# Side-chain replacements in a nanobody directed at phosphoserine phosphatase

The target is a bacterial phosphoserine phosphatase.

Target sequence: MRTAYCFDLDGTLTRQELLPLIASSVGLEDEIEVLTQATIDGFLPFDKSFKLRVRLLRDANLEWIHSALRQQVELDPHIQAFISARPRQCFVVTGNLDLWVEPVLERLGVRSFTSRARMRDGCLEGVEEILHKGDAVTSLRGEFERIVAVGEGMNDVPMFEAADLRVAYGGVHVPNRVLTGLSDFVVHEGEALCRLLNML

Starting nanobody, numbered sequentially along the chain: QVQLVESGGGLVQVGGSLRLSCVVSGSVSSINLIGWYRQAPGKRREMVADILFPGDAEYAGSVKGRFTISRDNAKKTSYLQMNNVKPEDTGVYYCRLNKFHDYWGQGTQVTVSS

A model of the two together, with the target as the first chain:
Amino acid sequence: MRTAYCFDLDGTLTRQELLPLIASSVGLEDEIEVLTQATIDGFLPFDKSFKLRVRLLRDANLEWIHSALRQQVELDPHIQAFISARPRQCFVVTGNLDLWVEPVLERLGVRSFTSRARMRDGCLEGVEEILHKGDAVTSLRGEFERIVAVGEGMNDVPMFEAADLRVAYGGVHVPNRVLTGLSDFVVHEGEALCRLLNML
Amino acid sequence: QVQLVESGGGLVQVGGSLRLSCVVSGSVSSINLIGWYRQAPGKRREMVADILFPGDAEYAGSVKGRFTISRDNAKKTSYLQMNNVKPEDTGVYYCRLNKFHDYWGQGTQVTVSS
């Protein structure tokens, strides 16, 4: 059976939330944290919050962002090993902006789905397209017979609804209760996650 | 923006060889999964070969052992070496890049004649 493994990025593959790191590289960590927390708490829709956060960070120096991400982002070593053994079966599915997270995605070395930056004359202008995670999973159905989704947050619900098996991952943050209610499995450690994925 | 430009197509005799090239340009710093698809008249587009990184290449069964995919990361270029071509290899060959999004070239015609 050809199985795809779709992973959320922030707080699943990475030990850090990436937007706070991006924001701190340009001195906007407080502003971005307020919007991020309001989004997590359900006070702002993701799409509006994400567009506002991109607008606040639009003029940030891209090389500083990329340097900060290369230096400070930690990947779970067990999950990274799982992915490295299965590079054609693993996918990253993130609502984050392709422009910003490119160096982290290149470290993972697998196909990814992201939100798309709008660029004009080499500069970030805004958001061209916000990723719908369910569409990303659906697009893999021509290639894979079974899709396993791994995530922790409310924004992973569309990915979970489109997948065949759903794993809520709590190795970084406590998983969202709505997401765990939709999950087939809940695991709290990267090694345990990989043992589970190997049995599927 | 990202652009893929194929070249090297044309007429080739049965049993002959042809080399296709795909150059990626635009706003990407590197290439990721890159490959070749083909479409014969009246048929569906089918995968021919792709390569995720050097040493990780996959081939359609119909071309395995005859075609070789390679890449030059510095030039952001993929090559498809077509050896011992057959009439059924005739079609339009498309380059595909899957990095963060799915990008396609315009295609290059390969015609195998007897």

All structures and outcomes are computational predictions, judged at the interface, and none is measured.

## 1. Positions 50 and 52

Once the binder's CDR2 takes aspartate 50 to tryptophan and leucine 52 to lysine, predicted binding weakens. In the starting design, the first incumbent, Asp50 forms a salt bridge with target Arg88, while Leu52 packs against target Pro87 and Arg88. The variant has no reliable pose. Removing an acid and adding a positive charge beside an arginine plausibly both contribute.

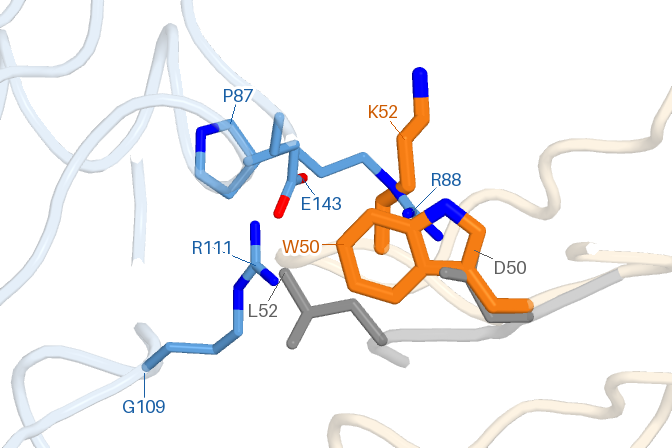
Replacements Trp50 and Lys52, overlaid on the incumbent's pose near target Pro87 and Arg88, with old side chains gray, new ones orange and target residues blue. In every panel, a dashed line is a polar contact in that particular model; the discussion ignores those that don't recur across predictions.

## 2. Positions 50, 53 and 103

Consider aspartate 50 to glycine and phenylalanine 53 to tyrosine in CDR2, with tyrosine 103 to methionine in CDR3. Together they hurt predicted binding, and the pose is uncertain. Phe53 ordinarily rests on target Pro87, and Tyr103 only grazes target Arg116. Glycine cannot keep the salt bridge to target Arg88, a likely but unisolated cause.

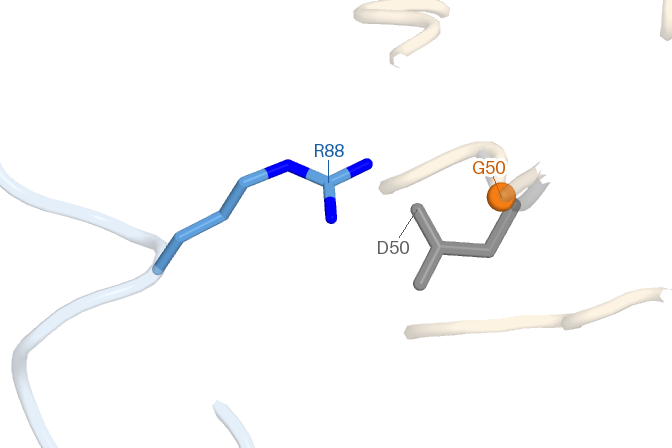
Aspartate 50 to glycine, overlaid on the incumbent's pose beside target Arg88.

## 3. Position 56

In the predictions, aspartate 56 to histidine appears to compromise binding. This CDR2 aspartate packs, hydrogen-bonds and pairs its charge with target Arg88. Histidine offers no negative charge, and the variant cannot be placed with confidence.

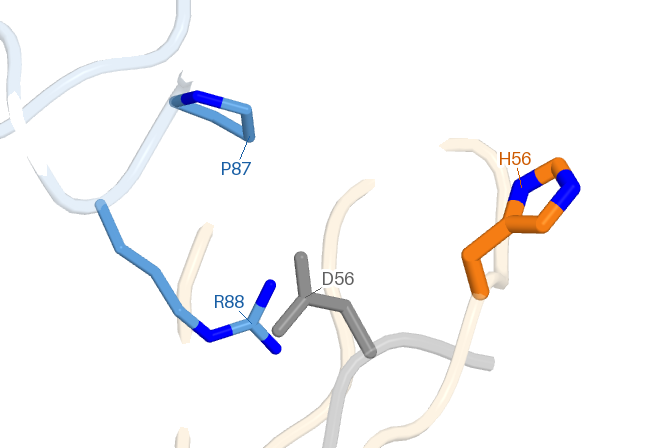
Aspartate 56 to histidine, with target Pro87 and Arg88.

## 4. Position 56

With aspartate 56 to serine, the binder is predicted to be weaker, and its pose is again unresolved. Since small serine and larger histidine both lose ground, the missing charge opposite target Arg88 is a likelier explanation than crowding.

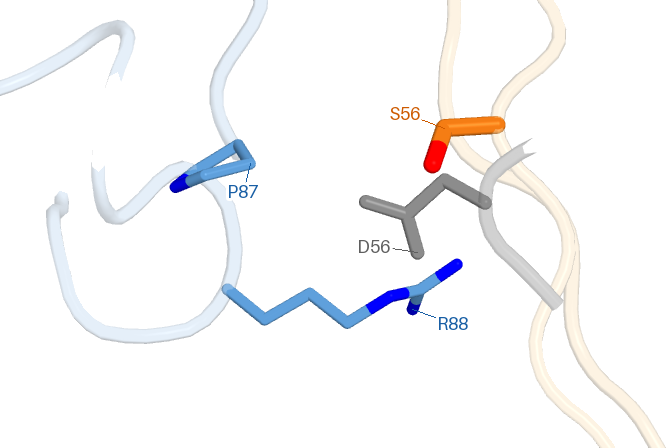
Aspartate 56 to serine, with target Pro87 and Arg88.

## 5. Position 98

Next is asparagine 98 to arginine, in CDR3. It lowers predicted binding and yields no dependable pose. Asn98 lies against target Arg111, which is already close to binder Arg96, so another positive charge may be repelled.

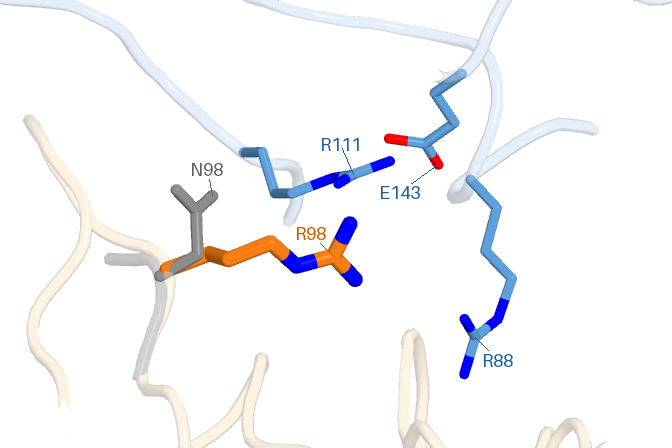
Asparagine 98 to arginine, overlaid on the incumbent's pose near target Arg88, Arg111 and Glu143.

## 6. Positions 30, 58 and 100

As modelled, serine 30 to asparagine (CDR1), glutamate 58 to aspartate (CDR2) and phenylalanine 100 to alanine (CDR3) appear to impair binding. Ser30 hydrogen-bonds to target Glu106, Glu58 pairs with target Arg88, and Phe100 covers target Asp98, Glu102, Leu105 and Thr114. With all three changed and no trustworthy pose, the loss cannot be apportioned.

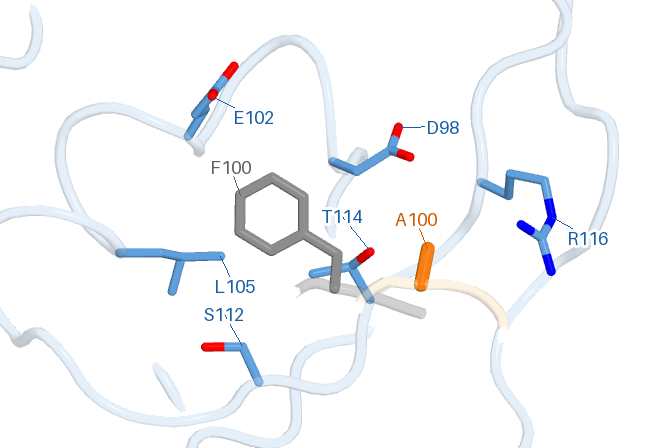
Phenylalanine 100 to alanine, overlaid on the incumbent's pose near target Asp98, Glu102, Leu105 and Thr114.

## 7. Position 100

Once phenylalanine 100 to glutamine is introduced, the binder becomes much tighter in the prediction. The pose shifts: Gln100 leaves the phenylalanine's helical contacts, lies along target Phe113, Thr114 and Arg116, and hydrogen-bonds to the Thr114 backbone. An amide can satisfy a strand's polar backbone as a phenyl ring cannot, which may explain the gain.

Elsewhere, binder Ile31 meets target Gly109 and Val110, and binder Asn98 gains a hydrogen bond to target Arg111, while binder Lys99 loses its salt bridge to target Glu102. This variant becomes the incumbent.

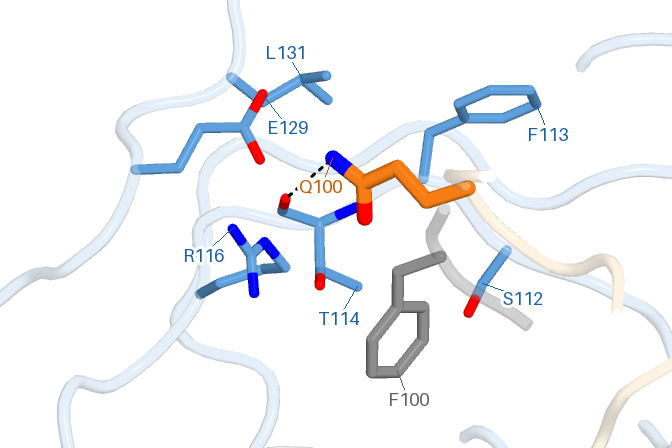
Phenylalanine 100 to glutamine near target Phe113, Thr114 and Arg116, with the old binder overlaid on the new pose.

## 8. Positions 27, 29 and 52

Consider serine 27 to proline and serine 29 to arginine in CDR1, with leucine 52 to tyrosine in CDR2. They hurt predicted binding severely, leaving no reliable pose. Ser27 has no stable contact, but Ser29 hydrogen-bonds to target Glu102 and Leu52 now packs against target Pro87 and Arg111. Added bulk or a constrained loop could be responsible.

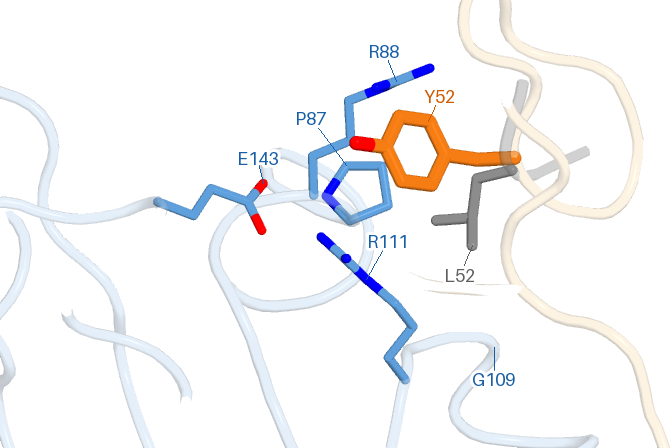
Leucine 52 to tyrosine, overlaid on the incumbent's pose near target Pro87, Arg88 and Arg111.

## 9. Positions 31, 58 and 103

By calculation, isoleucine 31 to leucine (CDR1), glutamate 58 to valine and tyrosine 103 to glutamine appear to compromise binding greatly. No pose is secure. Ile31 normally contacts target Glu106, Gly109 and Val110, and Tyr103 is peripheral. Valine forfeits a salt bridge to target Arg88, a plausible though unproven cause.

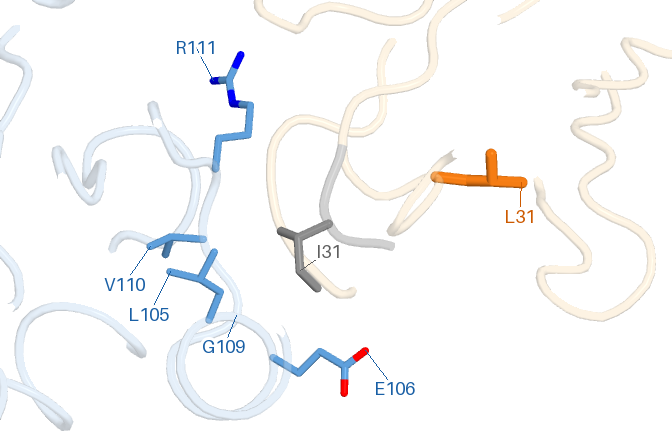
Isoleucine 31 to leucine, overlaid on the incumbent's pose near target Glu106, Gly109 and Val110.

## 10. Position 31

After isoleucine 31 to phenylalanine alone, predicted binding is weaker. The ring makes no lasting contact where isoleucine packed, and binder Lys99 loses a hydrogen bond to target Ser112. A large nonpolar ring seems poorly matched to this stretch of target backbone.

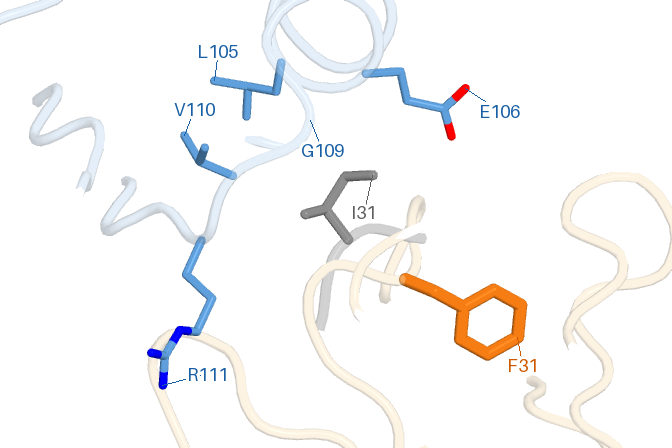
Isoleucine 31 to phenylalanine, with target Glu106, Gly109 and Val110.

## 11. Positions 31 and 99

Take isoleucine 31 to threonine with lysine 99 to asparagine, in CDR3. The pair helps predicted binding. Thr31 still packs on target Gly109 and adds a hydrogen bond to the target's Val110 backbone. Asn99 bonds to the backbone of target Ser112, the residue lysine also reached, while binder Asn98 loses its bond to target Arg111. Short polar side chains seem to suit exposed backbone, although neither is tested separately. Both enter the incumbent.

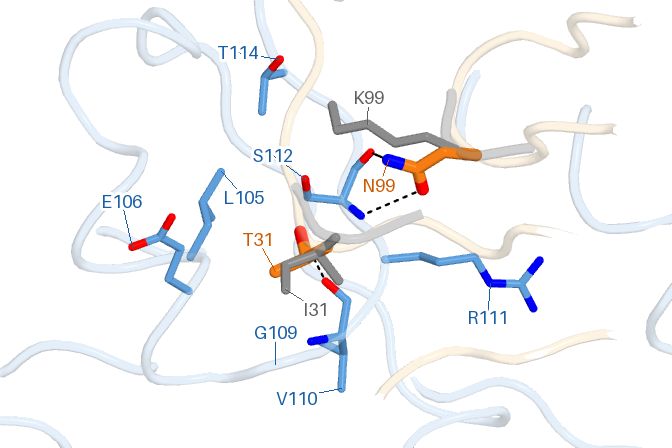
Isoleucine 31 to threonine and lysine 99 to asparagine, with target Gly109, Val110 and Ser112.

## 12. Position 103

In the model, tyrosine 103 to asparagine appears to reduce binding. A glancing contact with target Arg116 disappears, while binder Thr31 gains one with target Leu105. These small changes do not readily explain the result.

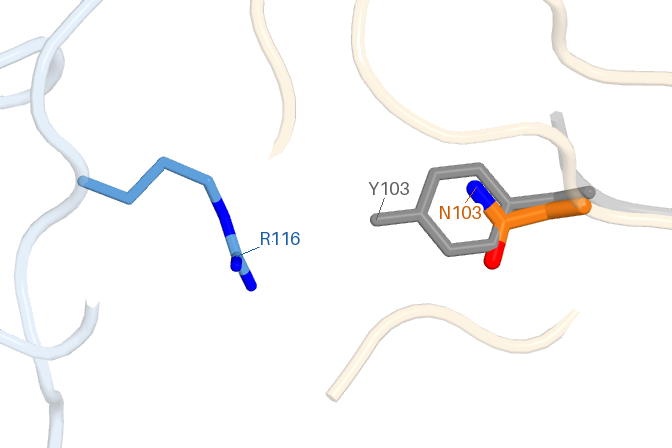
Tyrosine 103 to asparagine, with target Arg116.

## 13. Positions 31, 53 and 100

Once threonine 31 to histidine, phenylalanine 53 to tryptophan and glutamine 100 to histidine are introduced, predicted binding becomes much weaker. His31 makes extensive contacts, including target Glu102 and Ser112, and Trp53 moves from target Pro87 to Glu106. His100 reaches target Asp135 and Ala136 but lacks the bond to the Thr114 backbone. Binder Ser29 and Ser30 also lose hydrogen bonds. The new contacts apparently do not compensate for those displaced.

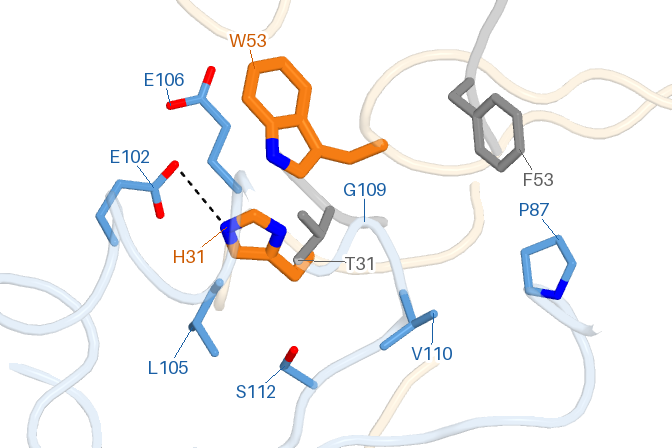
Threonine 31 to histidine and phenylalanine 53 to tryptophan, with target Pro87, Glu102, Glu106 and Ser112.

## 14. Positions 53 and 98

Consider phenylalanine 53 to valine with asparagine 98 to glutamate. They hurt predicted binding. Val53 contacts target Gly109 instead of Pro87. Where asparagine only brushed target Arg111 and Glu143, Glu98 forms a salt bridge with the first but brings a like charge near the second. Binder Leu33 also loses its packing on target Arg111.

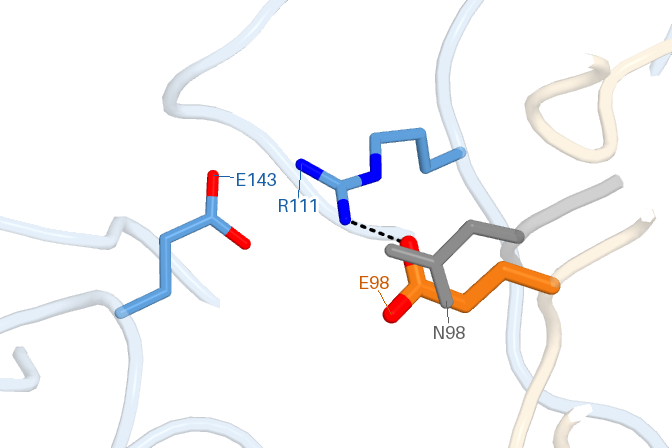
Asparagine 98 to glutamate, with target Arg111 and Glu143.

## 15. Position 98

According to the prediction, asparagine 98 to glutamate alone appears to compromise binding greatly. The same attraction and repulsion recur, Leu33 again leaves target Arg111, and binder Gln100 loses its bond to the target's Thr114 backbone. In this setting, the salt bridge seems to come at the expense of neighboring contacts.

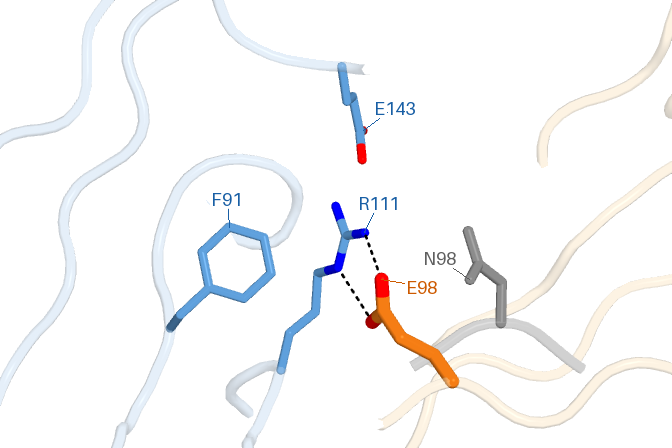
Asparagine 98 to glutamate, with target Phe91, Arg111 and Glu143.

## 16. Positions 56, 99 and 100

With aspartate 56 to serine, asparagine 99 to serine and glutamine 100 to tyrosine, the binder is predicted to be far weaker, with no credible pose. The original residues engage target Arg88 and the backbone of target Ser112 and Thr114. Ser56 is already unfavorable alone in round 4, and removing both amides may compound the loss.

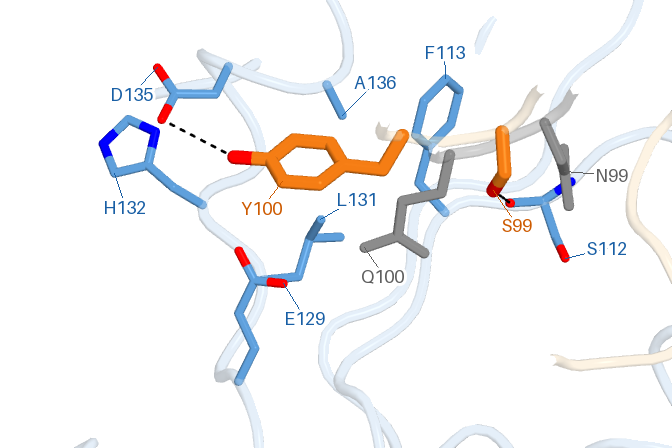
Asparagine 99 to serine and glutamine 100 to tyrosine, with target Ser112, Phe113 and Leu131.

## 17. Positions 32, 98 and 101

Take asparagine 32 to glycine (CDR1), asparagine 98 to glutamate and histidine 101 to arginine (CDR3). Together they help predicted binding, and all are retained. Gly32, like asparagine, scarcely meets target Arg111. Glu98 again pairs with Arg111 near target Glu143, but this time binder Leu33 and Gln100 keep their packing and backbone bond, respectively. Arg101 turns histidine's hydrogen bond with target Glu129 into a salt bridge, despite nearby target Arg116.

Binder Val28 gains packing on target Asp98, Leu99 and Met119, while Ser29, Ser30 and Thr31 each give up a contact. Since Glu98 alone is harmful, its benefit, if any, presumably depends on Gly32, Arg101 or both.

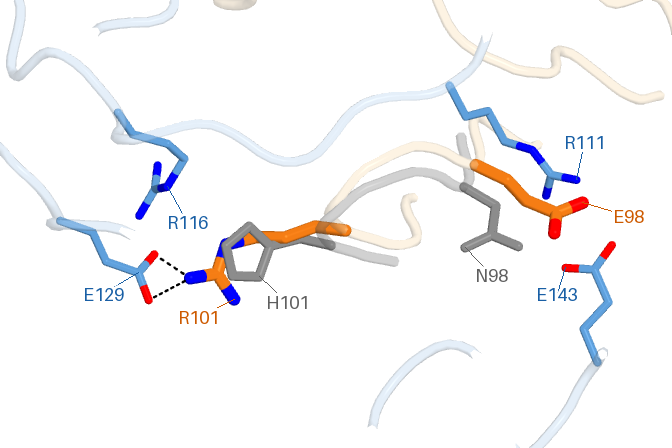
Asparagine 98 to glutamate and histidine 101 to arginine, with target Arg111, Arg116, Glu129 and Glu143.

## The resulting design and the target's preferences

The best design overall comes from round 17 and carries Thr31, Gly32, Glu98, Asn99, Gln100 and Arg101. Its interface is confidently modelled, and its predicted binding far exceeds that of the start.

Final sequence: QVQLVESGGGLVQVGGSLRLSCVVSGSVSSTGLIGWYRQAPGKRREMVADILFPGDAEYAGSVKGRFTISRDNAKKTSYLQMNNVKPEDTGVYYCRLENQRDYWGQGTQVTVSS

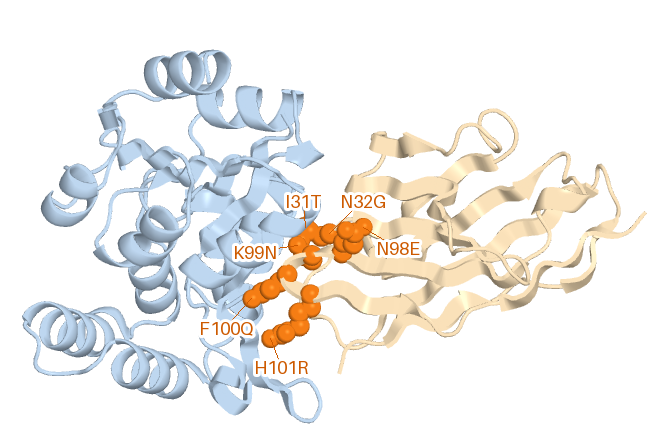
The final complex, with the target pale blue, the binder pale orange and side chains that differ from the start as orange spheres.

The predictions favor an acidic CDR2 cluster, Asp50, Asp56 and Glu58, around target Arg88, with the evidence clearest for Asp56. They favor amides at binder positions 99 and 100 that hydrogen-bond to the target backbone from Ser112 to Thr114, Gln100 being the one isolated gain. Hydrophobic packing comes from binder Val28 near target Leu99 and Met119, Leu33 on target Arg111, and Leu52 and Phe53 on target Pro87. Small, polar Thr31 and an Arg101 facing target Glu129 are favored as parts of combinations.

The predictions disfavor removing acids near target Arg88, placing phenylalanine at binder position 31, and trading Tyr103 for asparagine. At binder position 98, which lies near oppositely charged target residues, they disfavor arginine and support glutamate only in the company of Gly32 and Arg101.